# A nanobody against a lipocalin-like protein

The target is a lipocalin-like domain-containing protein from Actinomycetes.

Target sequence: MRTELNRRSLLSRGGTLAPLVGLGLLGGATAATADTGDTAENRLGSPLLGTWAVKVTFDIPNRPGEDGLFAFTADRICLGTTTGAGHLSLGSWRPTTQGFEFTFRHFMYADDDGTYTGEVRVQQSGRFTSATTWTASGTGTAFDTQGNQVAVVQSATAGTRY

Starting nanobody, numbered sequentially along the chain: QLQLQESGPGLVKPSETLSLTCTVSGGSVSHRSYFWGWIRQPPGKGLEWIGHIHQIANTKYNPSLENRVTISVDTSKNQFSLKLSSVTAADTAVYYCARAKVISSDVTAGSFGYRGQGTLVTVSS

Modelled complex:
């Protein structure tokens, strides 16, 4: 009785672990190697898993915002694209005690001939505002093709599950 | 189909401010792969890079001019502009608005290969 209650408490977040418990995922899981919020349980049960419609805004007067599509996987992968960065963004995420963090990179291409012109590196820290919404903020840093920084921009991202 | 068109006065008095506008069609002044810039050619001389703007806010200027130059963007009109204050006869030139790919942040006038037709600005009494 006591042992079963302890196992139930280990399965508490997200309800997504039931199919995986039978395969010994919890029994074979490595010890959490991350800091306070970055555990296998917080990662596998995270409300961030899945797909999100996002709106990106920039801390630059009159710069148009961007719409985007982001995805987060149980294996720590972050994927995305936006109307201003039409190519794949690829990176990682982790849970934190206050919510989550993600980073990604995407390449920049000239829209006239497809020439590679550099990249953007993005870091965001976020929190959930409901079961289906979140907000995040952080920086985007643009680099030329030689790795020299050309811009740093503060930005915010708002996610809605779809 | 990208087109750049300079507009502004062709004659400016000494000590006044030279003001030019570039209207961009077939592209966006906020596109993150491009610098939007101004170059000029004084009579009998080579091209000189004045400065450029990236993502509507990040400016860089030729150090020889930086105390007198401002470049700005109007995203609602898809335009960018040049203001050059305290002009002298040495500022008489053909002025071009131009676009460069971000590829290298260490630019020259040659980096700005896509240009408008140019506009002559004469500084004279």
């Amino acid at each position: 009785m006591r042992t079963e209650l302890n196992r139930r408490s280990l399965l508490s977040r997200g309800g997504t672990l039931a199919p995986l418990v039978g395969l010994g995922l919890l029994g074979g899981a490595t010890a959490a190697t991350a800091d306070t919020g970055d555990t296998a349980e917080n990662r596998l049960g995270s409300p961030l898993l899945g797909t999100w419609a996002v709106k990106v805004t920039f801390d630059i007067p009159n710069r148009p915002g961007e719409d985007g599509l982001f995805a987060f996987t149980a294996d720590r992968i972050c994927l995305g694209t936006t109307t201003g960065a039409g190519h794949l963004s690829l990176g990682s995420w982790r849970p934190t005690t206050q919510g989550f963090e993600f980073t990604f990179r995407h390449f920049m291409y000239a829209d006239d001939d497809g020439t590679y012109t550099g990249e953007v590196r993005v870091q965001q820290s976020g929190r959930f505002t409901s079961a289906t919404t979140w907000t995040a903020s952080g920086t985007g840093t643009a680099f030329d093709t030689q790795g020299n920084q050309v811009a740093v921009v503060q930005s915010a991202t708002a996610g809605t599950r779809y | 189909q990208l087109q750049l068109q300079e507009s502004g006065p062709g004659l400016v008095k000494p000590s006044e401010t030279l003001s030019l506008t570039c209207t961009v069609s077939g592209g966006s002044v906020s596109h993150r792969s491009y610098f939007w810039g101004w170059i000029r050619q004084p009579p009998g001389k080579g091209l000189e890079w004045i400065g450029h703007i990236h993502q509507i806010a990040n400016t860089k200027y030729n150090p020889s001019l930086e105390n007198r130059v401002t470049i700005s963007v109007d995203t609602s009109k898809n335009q960018f502009s040049l203001k050059l204050s305290s002009v002298t006869a040495a500022d008489t030139a053909v002025y071009y608005c131009a676009r460069a790919k971000v590829i290298s942040s260490d630019v020259t006038a040659g980096s700005f290969g896509y240009r408008g037709q140019g506009t002559l600005v004469t500084v004279s009494s």

All structures and effects on binding here are a model's plausible predictions, not measurements.

## CDR1 and its neighbours

The first mutant changes serine 33 to asparagine in the binder's CDR1. Ser33 hydrogen-bonds to the target's Tyr109 backbone and to Thr117, against which it also rests. In terms of predicted binding, the mutation is a large step backward from the starting design, which remains the incumbent, or best design so far. Asn33 keeps the backbone bond and meets target Met108 but loses Thr117, suggesting that a small hydroxyl fits here better than a longer amide.

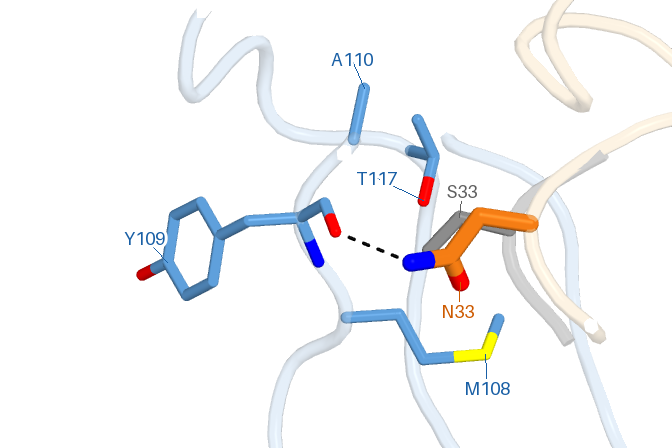
Serine 33 to asparagine, with the old side chain gray, the new one orange, and target Met108, Tyr109, Ala110 and Thr117 blue. Here and below, any dashes link polar atoms that lie close in one sampled model; the text goes by what most predictions agree on, which may be fewer bonds.

Next comes serine 30 to isoleucine, at a CDR1 position that only grazes target Pro64. With this mutation, the incumbent is expected to be outperformed as a binder. Ile30 is scarcely more engaged, while binder His54 gains contact with target Val150 and binder Arg32 loses a hydrogen bond to target His106. These contacts do not clearly explain the gain. Ile30 is carried forward.

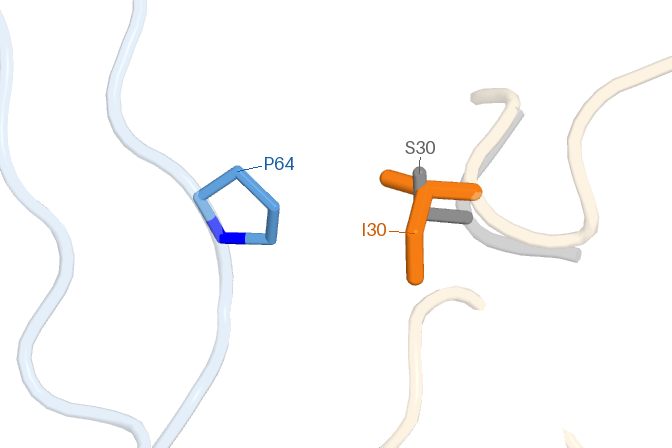
Serine 30 to isoleucine, beside target Pro64.

Tyrosine 34 to lysine in CDR1 is paired with glutamine 55 to tryptophan in CDR2. Tyr34 lies against target Ala110 and hydrogen-bonds to the backbones and side chains of Asp111 and Asp112; Gln55 touches and hydrogen-bonds to target Arg63. With the incumbent as the baseline, the pair sharply lowers predicted affinity. The mutant cannot be placed reliably on the target, and this result alone does not separate the two mutations.

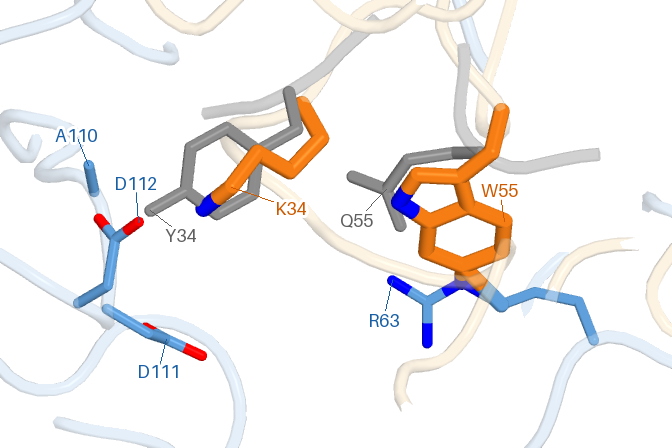
Tyrosine 34 to lysine and glutamine 55 to tryptophan, with target Arg63, Ala110, Asp111 and Asp112.

## CDR3, CDR1 and the target's acidic loops

Arginine 99 to histidine alters a CDR3 residue that forms a salt bridge with target Asp112. For modelled binding, this is a step backward from the incumbent. His99 hardly reaches Asp112, and binder Tyr34 loses a hydrogen bond to target Asp111, although binder His31 gains one. Histidine is probably too short and too seldom charged to replace arginine opposite a carboxylate.

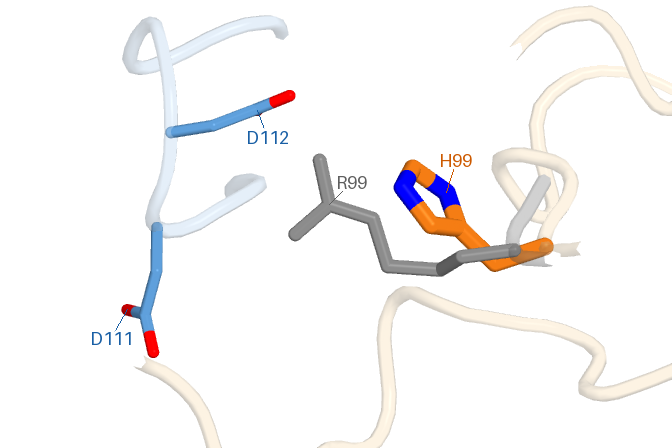
Arginine 99 to histidine, near target Asp111 and Asp112.

Another mutant combines isoleucine 30 to tyrosine with isoleucine 103 to glutamine. Ile30 brushes target Pro64, while Ile103 in CDR3 rests on target Thr117 and bonds to Thr145 through its own backbone. If both mutations go ahead, the incumbent is predicted to be much the better binder. Tyr30 adds hydrogen bonds to target Arg63 and Glu66, and Gln103 to the target's Tyr116 backbone. However, binder Tyr34 loses its bond to the target's Asp112 backbone, and binder His54 leaves target Val150. New polar contacts may fail to repay the cost of shedding water, but neither mutation can be singled out.

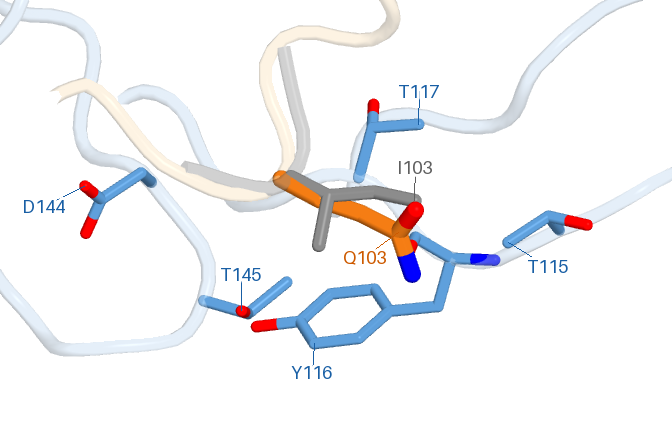
Isoleucine 103 to glutamine, with target Tyr116, Thr117 and Thr145.

Lysine 101 to isoleucine changes a CDR3 residue that lies along target Ala110, Thr115 and Thr117 and forms salt bridges with Asp112 and Asp113. Relative to the incumbent, the mutation greatly lowers computed affinity. No dependable bound structure emerges. Lysine likely suits this site because it offers both a hydrocarbon stem for packing and a charged tip for the aspartates, whereas isoleucine offers only hydrocarbon.

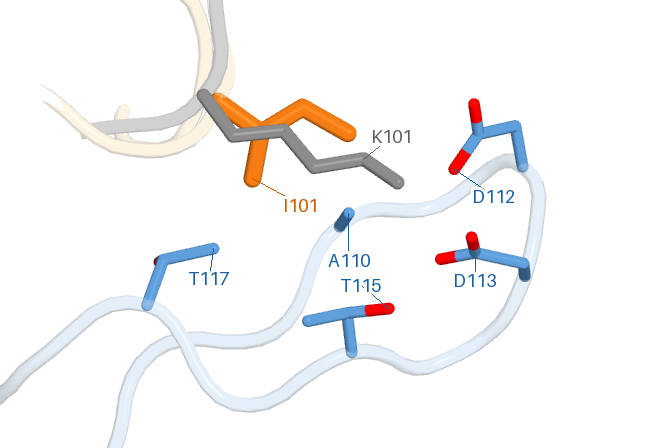
Lysine 101 to isoleucine, overlaid on the incumbent's pose, with target Ala110, Asp112, Asp113, Thr115 and Thr117.

Serine 33 to tyrosine comes together with lysine 101 to threonine. Both original residues touch target Thr117, and Lys101 also pairs with target Asp112 and Asp113. In predicted binding, this is a long step back from the incumbent. The new contacts are uncertain. Crowding at position 33 and loss of charge at 101 are both plausible causes.

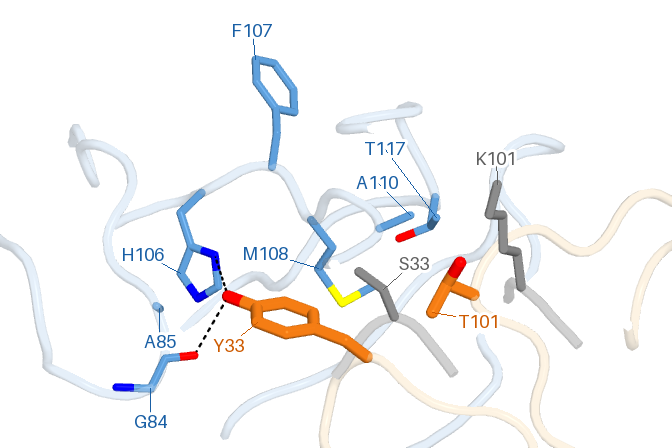
Serine 33 to tyrosine and lysine 101 to threonine, with target residues including His106, Met108, Ala110 and Thr117.

Valine 102 to tyrosine enlarges a CDR3 side chain that sits against target Asp144. If it is adopted, the incumbent is expected to remain the better binder by far. The model finds no convincing placement for the mutant, so contacts cannot explain the result, though the ring may be too large for the space valine occupies.

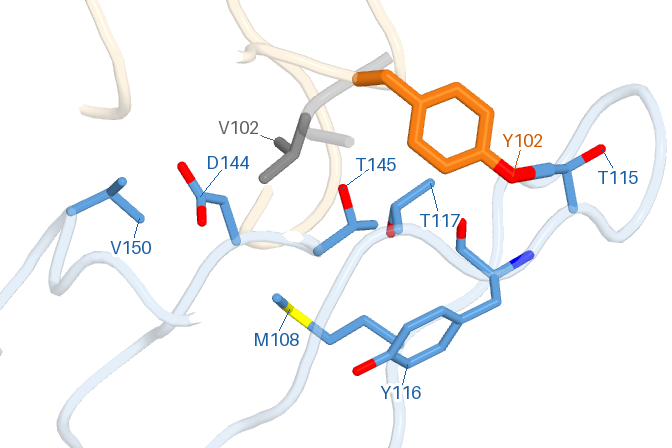
Valine 102 to tyrosine, with target residues including Thr117, Asp144, Thr145 and Val150.

In CDR1, histidine 31 to phenylalanine accompanies serine 33 to glycine. His31 leans on target Asp111, and Ser33 bonds to target Tyr109 and Thr117. Compared with the incumbent, the pair steeply reduces predicted affinity. The bound geometry is unresolved. Glycine removes a hydroxyl and loosens the backbone, while phenylalanine puts a nonpolar ring at a position that faced a carboxylate; either could be costly.

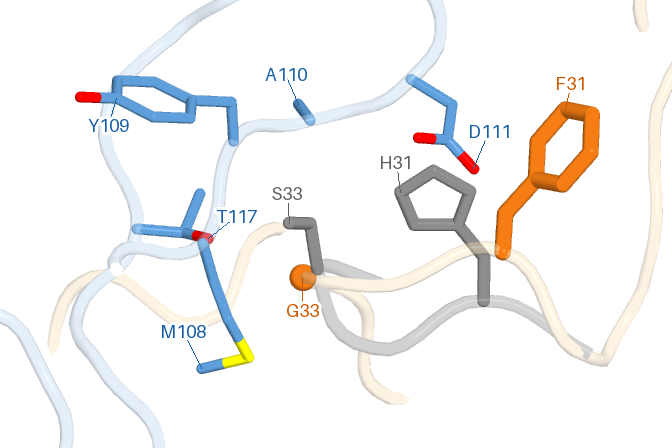
Histidine 31 to phenylalanine and serine 33 to glycine, with target Tyr109, Asp111 and Thr117.

Tyrosine 34 to lysine now appears alone, replacing the ring on target Ala110 and the hydrogen bonds to Asp111 and Asp112. For modelled binding, it is a major setback relative to the incumbent. Again there is no trustworthy complex, so this mutation suffices for a large loss without Trp55. A positive charge near aspartates apparently cannot substitute for tyrosine's shape and hydrogen-bonding geometry.

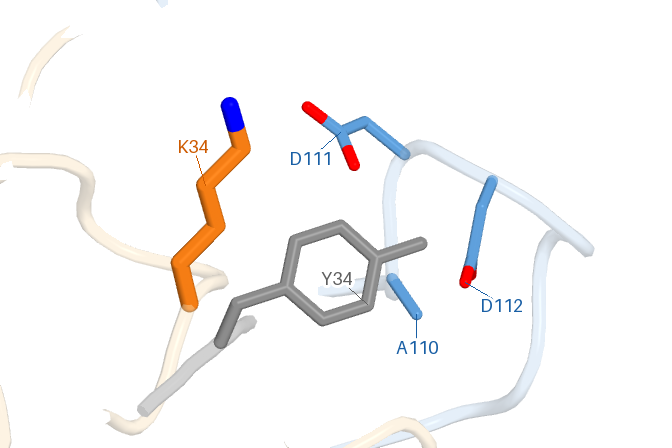
Tyrosine 34 to lysine, with target Ala110, Asp111 and Asp112.

Valine 102 to glutamine and isoleucine 103 to glutamine replace the CDR3 side chains that meet target Asp144 and Thr117, respectively. With both in place, the incumbent is predicted to bind far better than the mutant. No reliable contacts can be read. This stretch may need compact, branched side chains even though its partners are polar, but the individual effects are unknown.

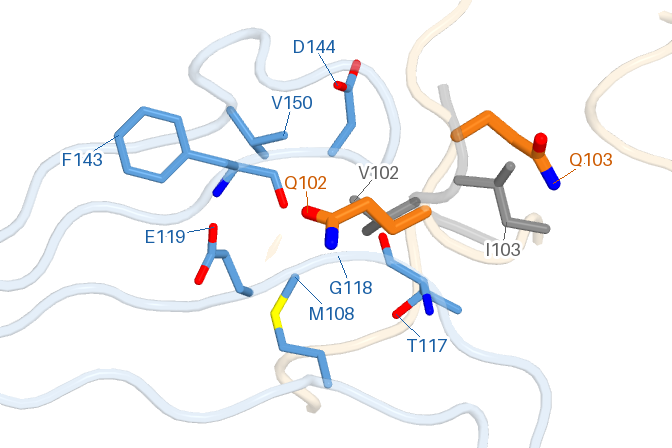
Valine 102 to glutamine and isoleucine 103 to glutamine, overlaid on the incumbent's pose, with target Thr117, Asp144 and Val150.

Serine 33 to tyrosine is next paired with valine 102 to leucine. Ser33 bonds to target Tyr109 and Thr117, and Val102 abuts target Asp144. Taking the incumbent as the baseline, computed affinity falls a long way. The mutant's position on the target is uncertain. The loss fits a need for serine at 33, so it says little about leucine by itself.

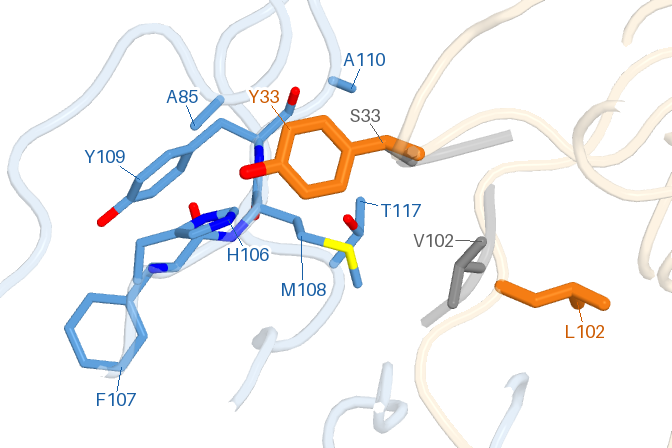
Serine 33 to tyrosine and valine 102 to leucine, overlaid on the incumbent's pose, with target Met108, Tyr109 and Thr117.

## The CDRs across the target's strands and adjoining loops

Histidine 54 to phenylalanine in CDR2 is combined with isoleucine 103 to valine. His54 touches target Val150; Ile103 rests on target Thr117 and bonds through its backbone to Thr145. In terms of predicted binding, the pair is an improvement over the incumbent. Phe54 spreads across target Ala142, Val150 and Ala151, while Val103 keeps isoleucine's contacts and also nestles against Thr145. Fuller coverage of the nonpolar strand surface is a plausible reason, although neither mutation is tested alone. Both join Ile30 in the new incumbent.

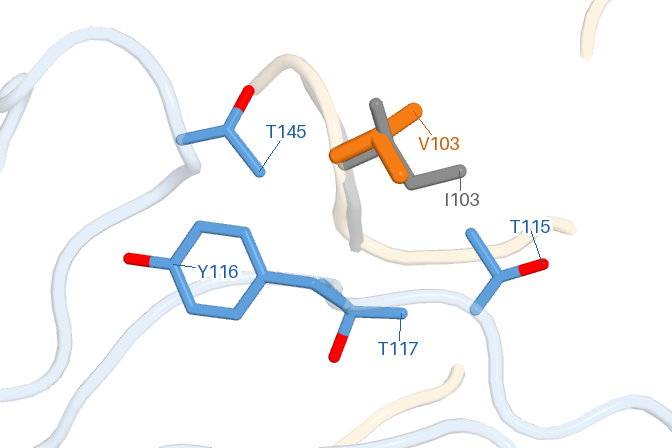
Isoleucine 103 to valine, with target Thr115, Tyr116, Thr117 and Thr145.

Serine 33 to isoleucine and tyrosine 34 to phenylalanine alter the CDR1 residues that hydrogen-bond to target Tyr109, Thr117, Asp111 and Asp112. If these go ahead, the incumbent is expected to be the far stronger binder. The model settles on no credible arrangement. Both hydroxyls are gone, which probably disrupts the polar network, and isoleucine's bulk may add to the cost.

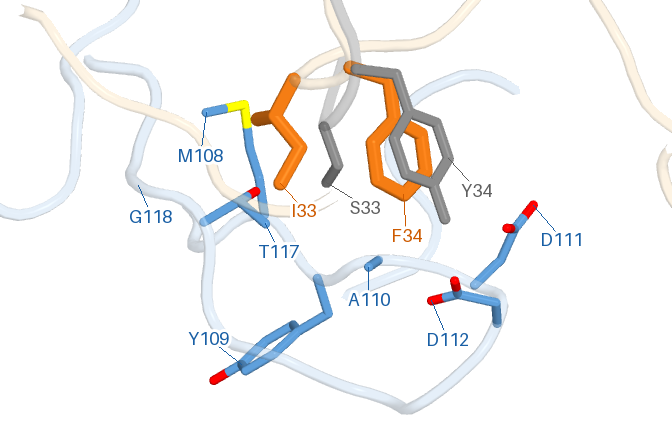
Serine 33 to isoleucine and tyrosine 34 to phenylalanine, overlaid on the incumbent's pose, with target Tyr109, Asp111, Asp112 and Thr117.

## Around target Arg63

Arginine 32 to tyrosine changes a CDR1 residue that forms a salt bridge with target Glu66, hydrogen-bonds to His106, touches His106 and Met108, and lies near Arg63. With the incumbent as the baseline, the mutation raises predicted affinity. Tyr32 hydrogen-bonds to target Arg63 and Glu66 and fits against Glu66, Gly84, Ala85, Met108 and Val120. Relief of repulsion between the arginines, together with broader packing, likely outweighs the lost salt bridge. Tyr32 is carried forward.

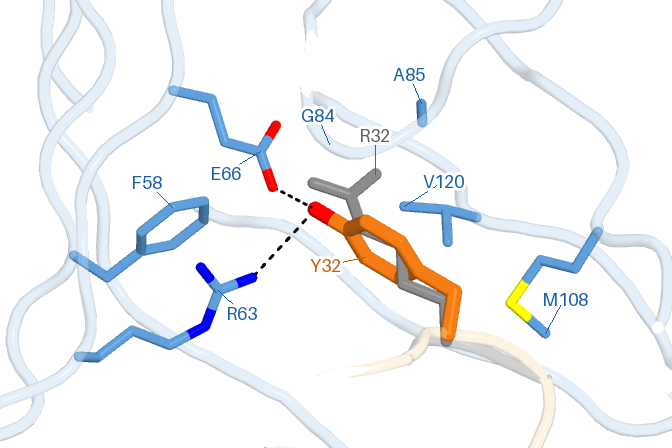
Arginine 32 to tyrosine, with target Arg63, Glu66, Gly84, Ala85, Met108 and Val120.

Glutamine 55 to phenylalanine replaces a CDR2 residue that hydrogen-bonds to target Arg63. In modelled binding, this is a step back from the incumbent. Phe55 contacts target Phe58, Ile60, Arg63 and Val153 but cannot make that bond. The binder also loses hydrogen bonds from His31, Tyr32 and Tyr34 to the target's Asp111, Arg63 and Asp112 backbone, respectively. The added packing seems to come at the expense of CDR1's alignment.

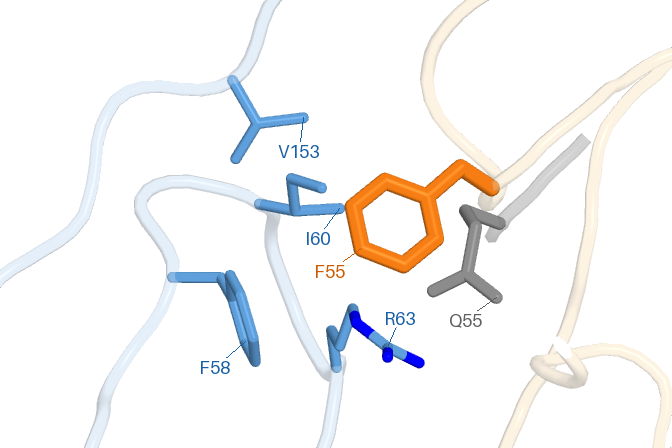
Glutamine 55 to phenylalanine, with target Phe58, Ile60, Arg63 and Val153.

## The whole interface

The best design carries serine 30 to isoleucine, arginine 32 to tyrosine, histidine 54 to phenylalanine and isoleucine 103 to valine. It is predicted to bind far better than the starting nanobody, and its interface is modelled with confidence.

Final sequence: QLQLQESGPGLVKPSETLSLTCTVSGGSVIHYSYFWGWIRQPPGKGLEWIGHIFQIANTKYNPSLENRVTISVDTSKNQFSLKLSSVTAADTAVYYCARAKVVSSDVTAGSFGYRGQGTLVTVSS

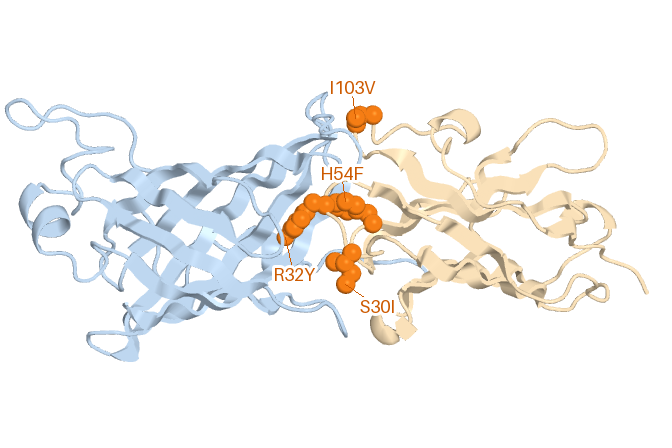
The final complex, with the target pale blue, the binder pale orange and side chains that differ from the start as orange spheres.

The predictions favor a binder that meets the target's Tyr109 to Thr117 stretch with precise polar chemistry: a small hydroxyl at Ser33, a hydrogen-bonding ring at Tyr34, and long, positive side chains at Arg99 and Lys101. Around that core, they favor tyrosine at binder position 32 and glutamine at 55, both bonding to target Arg63, and isoleucine at 30 for less clear reasons. Compact, branched residues suit binder positions 102 and 103, and Phe54 on the target's nonpolar strand patch is favored in combination with Val103.

The predictions argue against removing the CDR3 charges, replacing binder Ser33 or Tyr34, placing a bulky ring at 102, or keeping a positive charge beside target Arg63. They also disfavor extra contacts that come at the cost of CDR1's hydrogen bonds to the acidic loop.